Designing a nanobody against a DUF1398 protein

The target is a DUF1398 domain-containing protein from Actinomycetota, possibly one domain of a longer chain. Its binding site brings together helices, neighbouring strands and loops, with both polar and nonpolar side chains.

Target sequence: MSSAIENLQAAHERAAQLRPRAHGFPLVAEVLRQAGVNRYHHSIPSGTTLYLTDAGAVVMQADPVVSGMTDVAPWNRDALIAAIRTDQAGDTSYSQFTRSCWEAGVVNYDVDLSGRTCTYAGAGGEQYVESYPQVEVDQR

Starting nanobody: QVQLVESGGGLVQPRGSLRLSCAASGFTDDYILMSWYRQAPGKEREMVSTIFSNNGRTNYSDSVKGRFTISRDNAKNTVYLHMNSLKPEDTAVYYCNAIFPLRDPWGQGTQVTVSS

Predicted complex (target, then binder):
């Protein structure tokens, strides 16, 4: 197993140990950043995540969200924002969030851990960018 | 958020056993890491055990090593915590949590009580 895979696994395990004390995603993102993850890219239909790390690239392959031939919905920025706000309010499951993004025309998202941004992208080159807060993570 | 549903808690005698279940309700089963936590009265919530979705790698806190086993059923998208040789110190509300690419939902918790 490569050192990049070992680093990524260790970072997720560390995030799990720390989570009772801090917010969810911003904490996980900061722990990944400290472990050398620079950014990652998630393809919604395929369920594929590519992590770019100081120690090399790693693919995490989950089950595909879609199968067969399927159309990509037109980009709908307002629907995407609504899906994000509904999700932040705790009103949907993760599968509902991913489905809502897909139905709003989102094909992937990219997390830049240095800039603390999430970029949602459509098939026609459309983009919507949100930032997440910095959190302190101690080396306890 | 993903709805995580814990079950299997209850009252048990010392040295007894329980199996907790955590099922992710919803369409997708693309979690990265699923974890069990517990919180005893007056104490901070602590990690108990973790399991990775991709390769089943596990981790355990020192207080439960050798007594608890985490496992998963890929077909059901369910993670189990098999608790053996239970002690009164294991009395707590047990929570499951999952990390997804942009989400990390929590379950509502299930009570485990080991009589003293």
């Amino acid at each position: 197993m490569s050192s990049a895979i070992e680093n990524l696994q260790a970072a997720h395990e560390r995030a799990a140990q720390l989570r009772p004390r801090a917010h969810g995603f911003p904490l996980v993102a900061e722990v990944l950043r400290q472990a050398g993850v620079n950014r990652y890219h998630h393809s919604i239909p395929s369920g594929t995540t590519l992590y770019l790390t100081d120690a090399g690239a790693v693919v995490m392959q989950a089950d595909p969200v879609v199968s067969g031939m399927t159309d990509v919905a037109p980009w709908n920025r307002d629907a995407l924002i609504a899906a994000i706000r509904t999700d932040q309010a705790g009103d949907t499951s993760y599968s509902q969030f991913t489905r809502s993004c897909w139905e709003a025309g989102v094909v992937n998202y990219d997390v830049d851990l240095s800039g603390r941004t999430c970029t949602y992208a459509g098939a026609g080159g459309e983009q919507y960018v949100e930032s997440y807060p910095q959190v302190e993570v101690d080396q306890r | 958020q993903v709805q995580l549903v814990e079950s299997g808690g209850g009252l048990v005698q010392p040295r007894g056993s329980l199996r907790l279940s955590c099922a992710a309700s919803g369409f997708t089963d693309d979690y990265i890491l699923m974890s069990w936590y517990r919180q005893a009265p007056g104490k901070e919530r602590e990690m108990v055990s973790t399991i990775f979705s991709n390769n089943g790698r596990t981790n355990y806190s020192d207080s439960v090593k050798g007594r608890f086993t985490i496992s998963r059923d890929n077909a059901k998208n369910t993670v189990y915590l098999h608790m053996n040789s239970l002690k009164p110190e294991d009395t707590a509300v047990y929570y499951c949590n999952a990390i997804f690419p942009l989400r990390d939902p929590w379950g509502q918790g299930t009570q485990v009580t080991v009589s003293s």

Residues are numbered sequentially along each chain, not by an antibody scheme. All structures and binding effects here are computed rather than measured, and may be mistaken. Each variant edits the running best, which at first is the starting nanobody.

Thr28Leu changes a CDR1 threonine that only grazes the target's Ser95. Would you keep this variant or drop it? Prediction: either way; binding hardly shifts, and the running best stands. The leucine packs against the target's Tyr94, but the binder's Ile99 loses contact with the target's His12. Gains and losses may simply cancel.

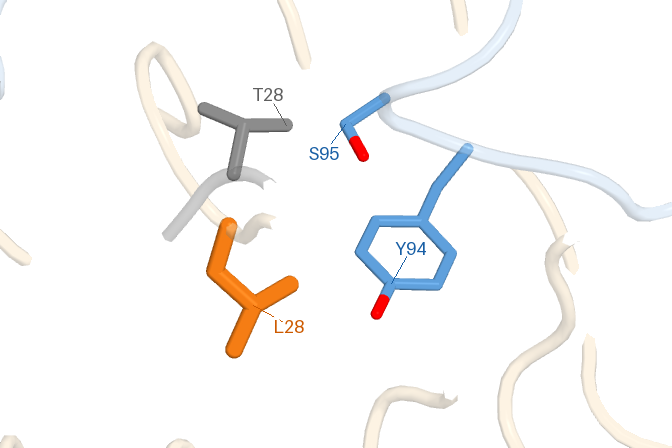
Thr28Leu beside the target's Tyr94 and Ser95, with the old side chain gray, the new one orange and target residues blue. These views use one predicted model apiece and draw its polar contacts as dashes; some don't hold up in repeat predictions, and the text doesn't count them.

Leu102Val shortens a CDR3 residue that packs against the target's Phe25, Tyr109 and Tyr120. In terms of binding, is this an improvement or a regression? Prediction: a large regression, so leucine stays. No reliable pose emerges. Valine is also hydrophobic, but it is shorter and branches next to the backbone, so it probably cannot fill this aromatic pocket.

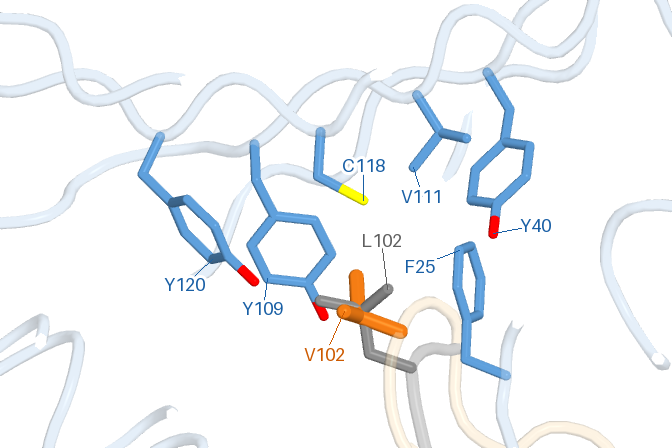
Leu102Val with the target's Phe25, Tyr109 and Tyr120.

Asp29Asn removes a CDR1 negative charge lying near the target's similarly charged Asp63. Does it compromise binding relative to the running best? Prediction: no, it roughly matches it, and is not carried forward. The asparagine rests against Asp63, and their backbones form a hydrogen bond. Relieving repulsion sounds attractive, but this pair apparently costs little.

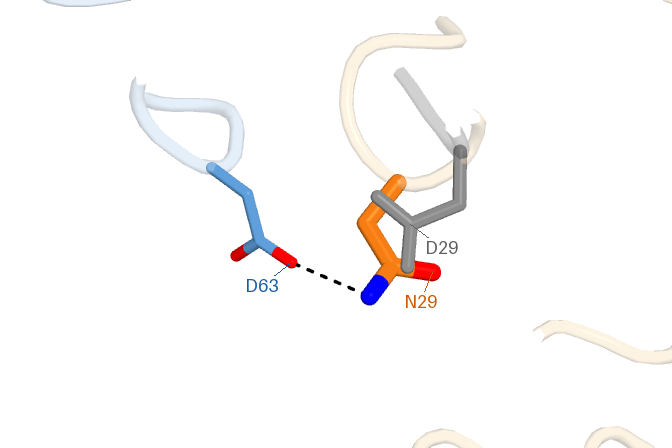
Asp29Asn beside the target's Asp63.

Ser35His in CDR1 comes with Ser53Ala and Asn59Arg in CDR2. The old residues lightly brush the target: Ser35 at Ala16, Ser53 at Met60, and Asn59 at Glu13 and Gln17. Does this variant represent an improvement in binding? Prediction: no, a severe regression, and it is discarded. The complex has no dependable pose. Histidine and arginine may crowd the target's helix, though no edit can be blamed individually.

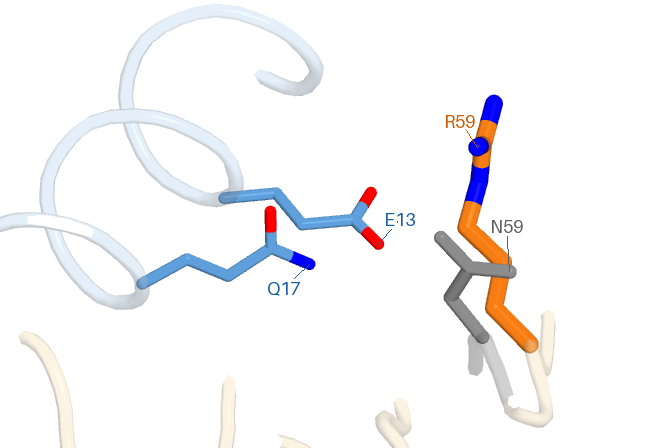
Asn59Arg near the target's Glu13 and Gln17.

Asp104Glu lengthens a CDR3 acid that forms a salt bridge with the target's Arg19 and packs against its Gly24. Would you keep it or drop it? Prediction: keep it; binding improves, and this becomes the running best. Glutamate packs against the target's Arg19, Phe25 and Val28 and hydrogen-bonds to the Phe25 backbone. The charge is unchanged, so the extra methylene's reach probably explains the gain.

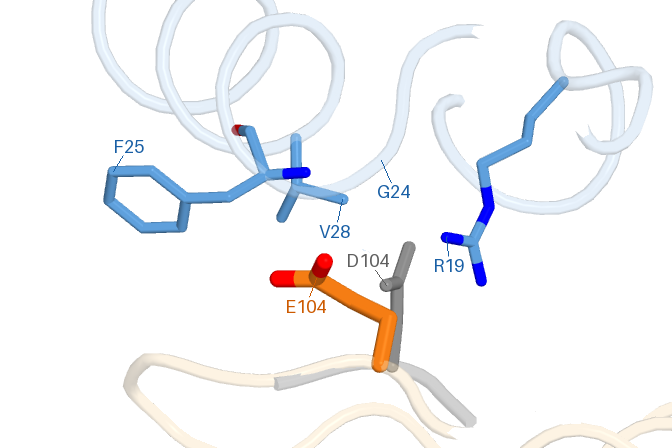
Asp104Glu among the target's Arg19, Gly24, Phe25 and Val28.

Arg57Glu reverses a CDR2 charge that pairs with the target's Glu13, while Leu102Phe enlarges the residue held by the target's Phe25, Tyr109, Cys118 and Tyr120. Is this an improvement or a regression in binding? Prediction: a large regression, and neither edit is kept. No convincing pose remains. Glutamate could repel Glu13, and a rigid ring could fit the pocket badly; either might suffice.

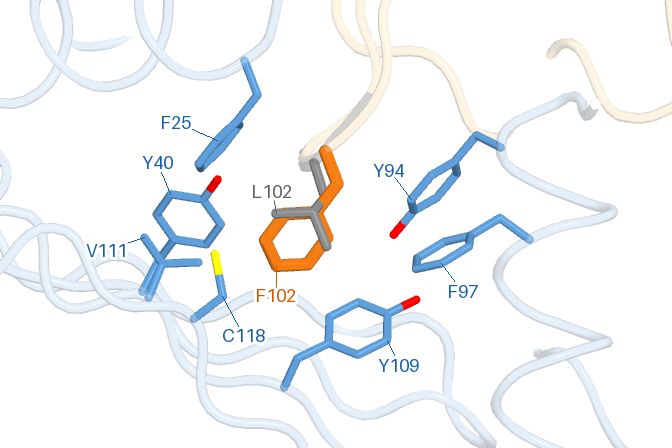
Leu102Phe with the target's Phe25, Tyr109 and Cys118.

Arg57Ser replaces the same salt-bridging arginine with a small, neutral residue. Does it compromise binding? Prediction: no, it about matches the running best, which stays in place. Serine makes no lasting target contact, but the binder's Thr50 and Asn59 now hydrogen-bond to the target's Glu13. The salt bridge seems dispensable when neighbours can satisfy that acid.

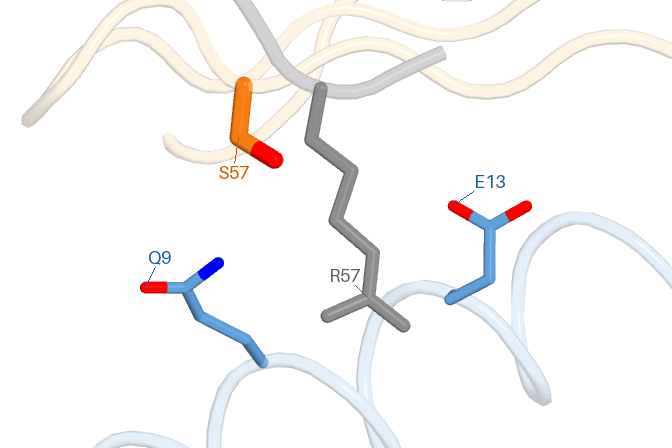
Arg57Ser near the target's Gln9 and Glu13.

Now combine Phe52Met and Arg57Lys in CDR2 with Asn97Lys in CDR3. Phe52 lies against the target's Gln9, His12 and Glu13, Arg57 pairs with that Glu13, and Asn97 hydrogen-bonds to the target's Arg19. Does binding improve? Prediction: no, it regresses, and the variant is set aside. Lys57 keeps the salt bridge, but Met52 misses His12 and Lys97 finds no steady partner. The binder's Glu44 gains a salt bridge to Arg19 while its Glu104 stops packing there. Losing the ring or placing a positive charge near Arg19 could each be responsible.

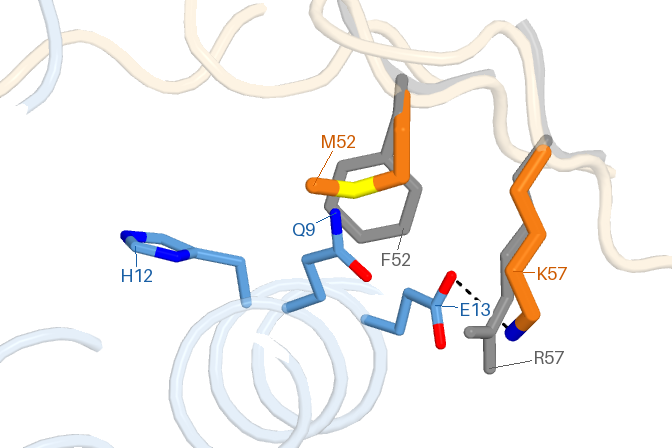
Phe52Met and Arg57Lys with the target's Gln9, His12 and Glu13.

Pro101Asn, Leu102Asn and Arg103Asn rewrite a stretch of CDR3. Pro101 makes a backbone hydrogen bond to the target's Tyr40 and touches its Tyr94, and Leu102 occupies the aromatic pocket. Arg103 forms a salt bridge with the target's Asp87 and packs against its Tyr94 and Phe97. Would you keep this variant? Prediction: drop it; binding suffers badly. It yields no trustworthy pose, plausibly because loop rigidity, hydrophobic burial and a charge pair disappear together.

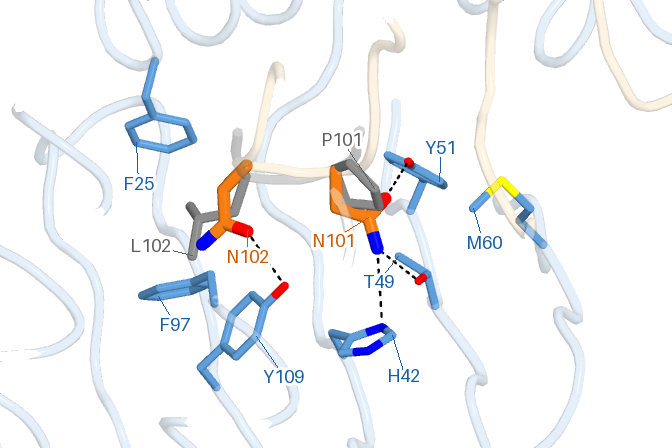
Pro101Asn and Leu102Asn with the target's Phe25, Tyr51, Phe97 and Tyr109.

Asp30Ser, at a CDR1 residue touching the target's Ala62, joins Pro101Asn and Leu102Tyr, at the residues engaging the target's Tyr40 and aromatic pocket. For binding, is this an improvement or a regression? Prediction: a large regression, leaving the running best unchanged. The pose cannot be settled. Tyrosine may be too bulky and polar for the pocket, which would fit a preference for leucine, but the other edits cloud that inference.

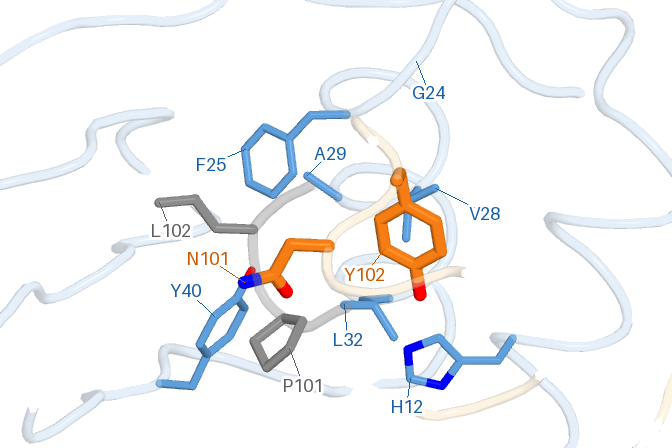
Leu102Tyr and Pro101Asn laid onto the earlier design's pose, with the target's Phe25, Val28 and Tyr40.

Asp30Leu and Leu33Asp exchange an acid and a hydrophobe within CDR1. Asp30 touches the target's Ala62, and Leu33 packs against the target's His12. Does the exchange compromise binding? Prediction: yes, severely, and it is dropped. No credible pose is found. Asp33 might bury a charge close to the target's Glu13, although the change at position 30 could also matter.

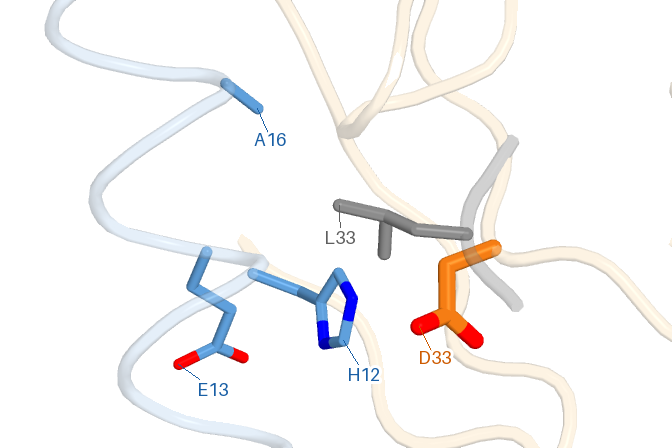
Leu33Asp laid onto the earlier design's pose, near the target's His12, Glu13 and Ala16.

Phe100Tyr and Pro101Gly alter adjacent CDR3 residues that both pack against the target's Tyr94, with the proline's backbone also bonding to the target's Tyr40. Does this variant improve binding? Prediction: no, it regresses sharply and is not kept. Its placement on the target is uncertain. Glycine may loosen the loop that positions the binder's Leu102, or the added hydroxyl may fit poorly.

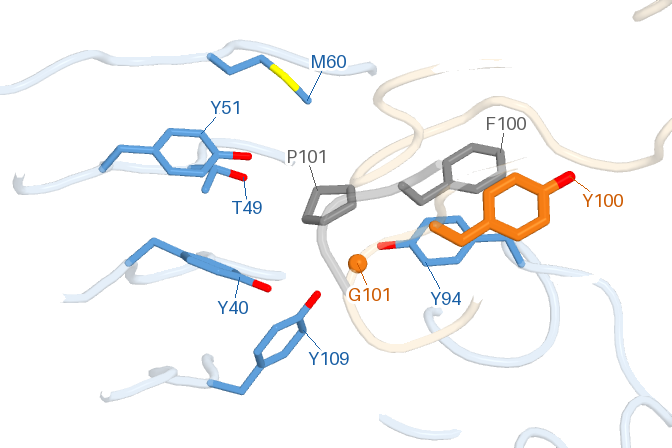
Phe100Tyr and Pro101Gly with the target's Tyr40, Tyr94 and Tyr109.

Ile32Leu reshapes a CDR1 residue touching the target's His12 and Met60, and Phe52Asn replaces the CDR2 ring lying on the target's Gln9, His12 and Glu13. Would you keep the pair or drop it? Prediction: drop it; binding suffers greatly. No firm pose results. As with methionine at position 52, losing the broad ring may weaken packing on the helix, but neither replacement is tested alone.

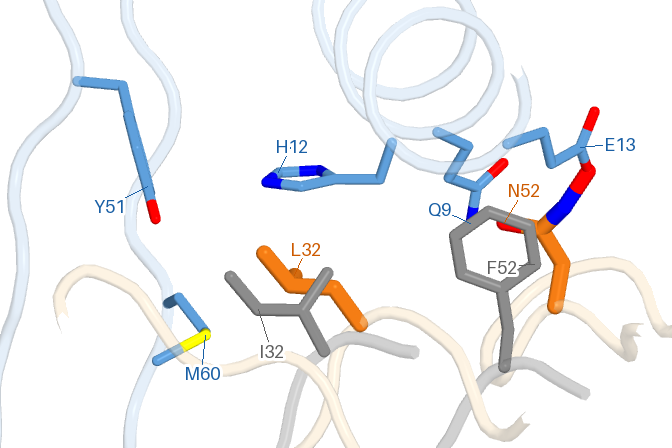
Ile32Leu and Phe52Asn with the target's Gln9, His12, Glu13 and Met60.

Phe27Gln and Asp29Asn change two CDR1 residues, neither of which holds a steady target contact in the running best. Is this an improvement or a regression in binding? Prediction: a large improvement, giving a new running best. Gln27 packs against the target's Asp63, and Asn29 just brushes its Ala62 and Asp63. Neutral amides may suit this acidic loop, though such modest contacts hardly explain the size of the gain. Asp29Asn alone made little difference earlier, which suggests that Gln27 or the combination matters.

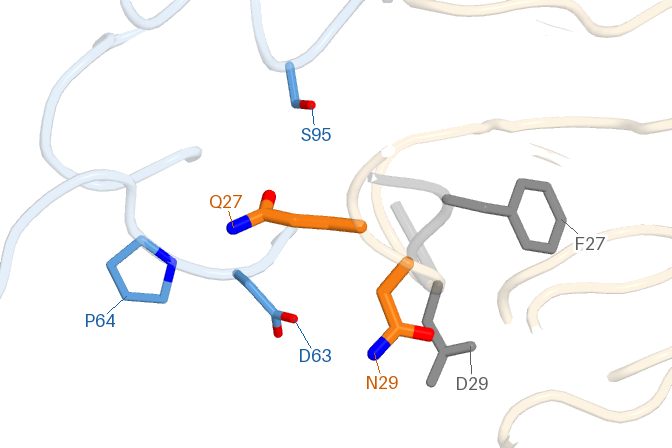
Phe27Gln and Asp29Asn near the target's Asp63, Pro64 and Ser95.

Thr50Pro and Arg57Lys in CDR2 accompany Ile99Thr in CDR3. Thr50 skims the target's Glu13 and Ala16, Arg57 touches its Gln9 and pairs with Glu13, and Ile99 packs against its Arg19. Do these edits compromise binding? Prediction: no, they improve it, and all three enter the running best. Pro50 packs against Glu13, and Thr99 hydrogen-bonds to Arg19. Lys57 has no stable contact, while the binder's Asn59 bonds to Glu13, as it did with Arg57Ser. A polar partner for Arg19 may help, but the credit belongs to the set.

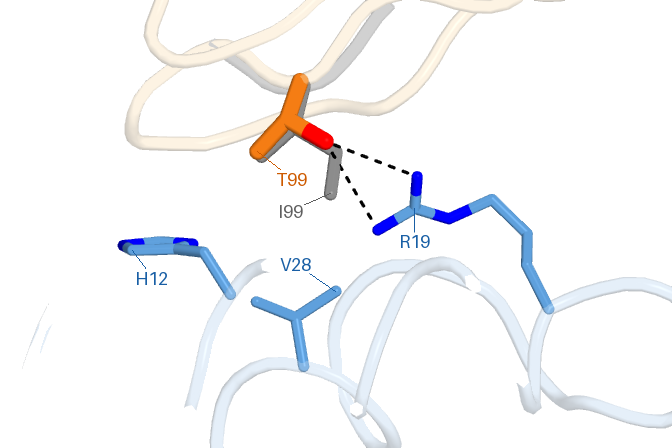
Ile99Thr with the target's His12, Arg19 and Val28.

Gln27Phe restores the original ring where glutamine now grazes the target's Asp63, Pro64 and Ser95, and Phe100Val shrinks a residue packed against the target's Tyr94. Does this variant represent an improvement in binding? Prediction: no, a large regression, so the running best stands. Phe27 makes only glancing contacts, and Val100 still touches Tyr94. The binder's Gln1 and Gln3 lose hydrogen bonds to the backbones of the target's Asp91 and Tyr94, respectively. This fits a preference for Gln27, though the smaller residue at 100 may contribute.

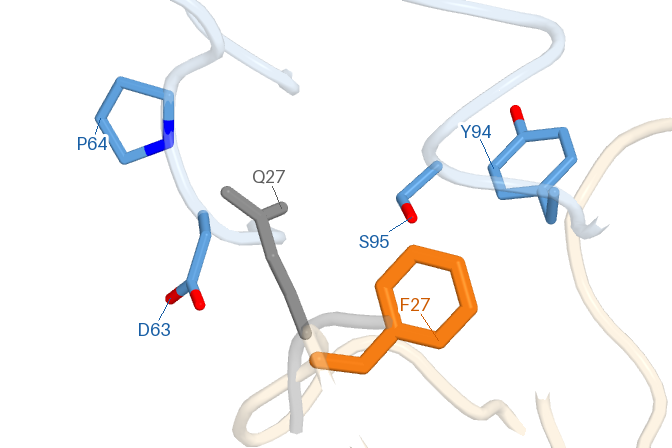
Gln27Phe near the target's Asp63, Pro64, Tyr94 and Ser95.

The best design overall carries Phe27Gln, Asp29Asn, Thr50Pro, Arg57Lys, Ile99Thr and Asp104Glu. It is predicted to bind far better than the start, with a confidently modelled interface.

Final nanobody: QVQLVESGGGLVQPRGSLRLSCAASGQTNDYILMSWYRQAPGKEREMVSPIFSNNGKTNYSDSVKGRFTISRDNAKNTVYLHMNSLKPEDTAVYYCNATFPLREPWGQGTQVTVSS

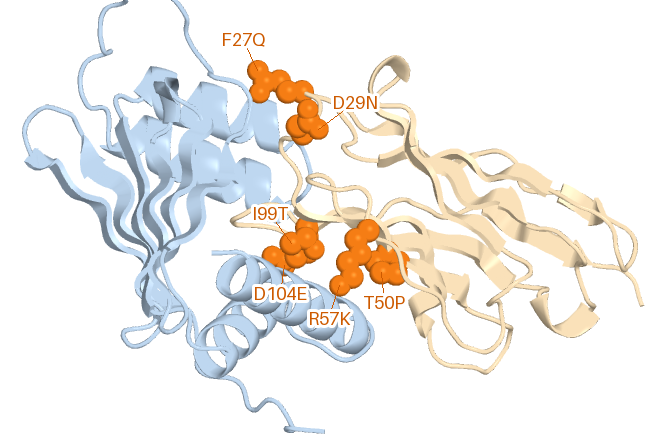
The whole final complex, with the target pale blue, the binder pale orange and side chains that differ from the start as orange spheres.

What does this target want? The predictions favor a CDR3 with Leu102 in the pocket formed by the target's Phe25, Tyr109, Cys118 and Tyr120, and Glu104 reaching the target's Phe25 backbone. These two preferences rest on single edits. Evidence from combined edits supports keeping Phe100 and Pro101 against the target's Tyr94, Arg103 paired with its Asp87, and the neutral, polar Asn97 and Thr99 bonded to its Arg19.

Along the target's helix bearing Gln9, His12 and Glu13, the predictions favor hydrophobic packing from the binder's Ile32, Leu33, Pro50 and Phe52, with Asn59 as a hydrogen-bond partner; a salt bridge from position 57 appears optional. Near the target's Asp63, they favor neutral amides at binder positions 27 and 29. They argue against shortening Leu102 and, less certainly, against making it aromatic or polar, replacing Pro101, removing the rings at 52 and 100, or putting an acid at 33 or a lysine at 97.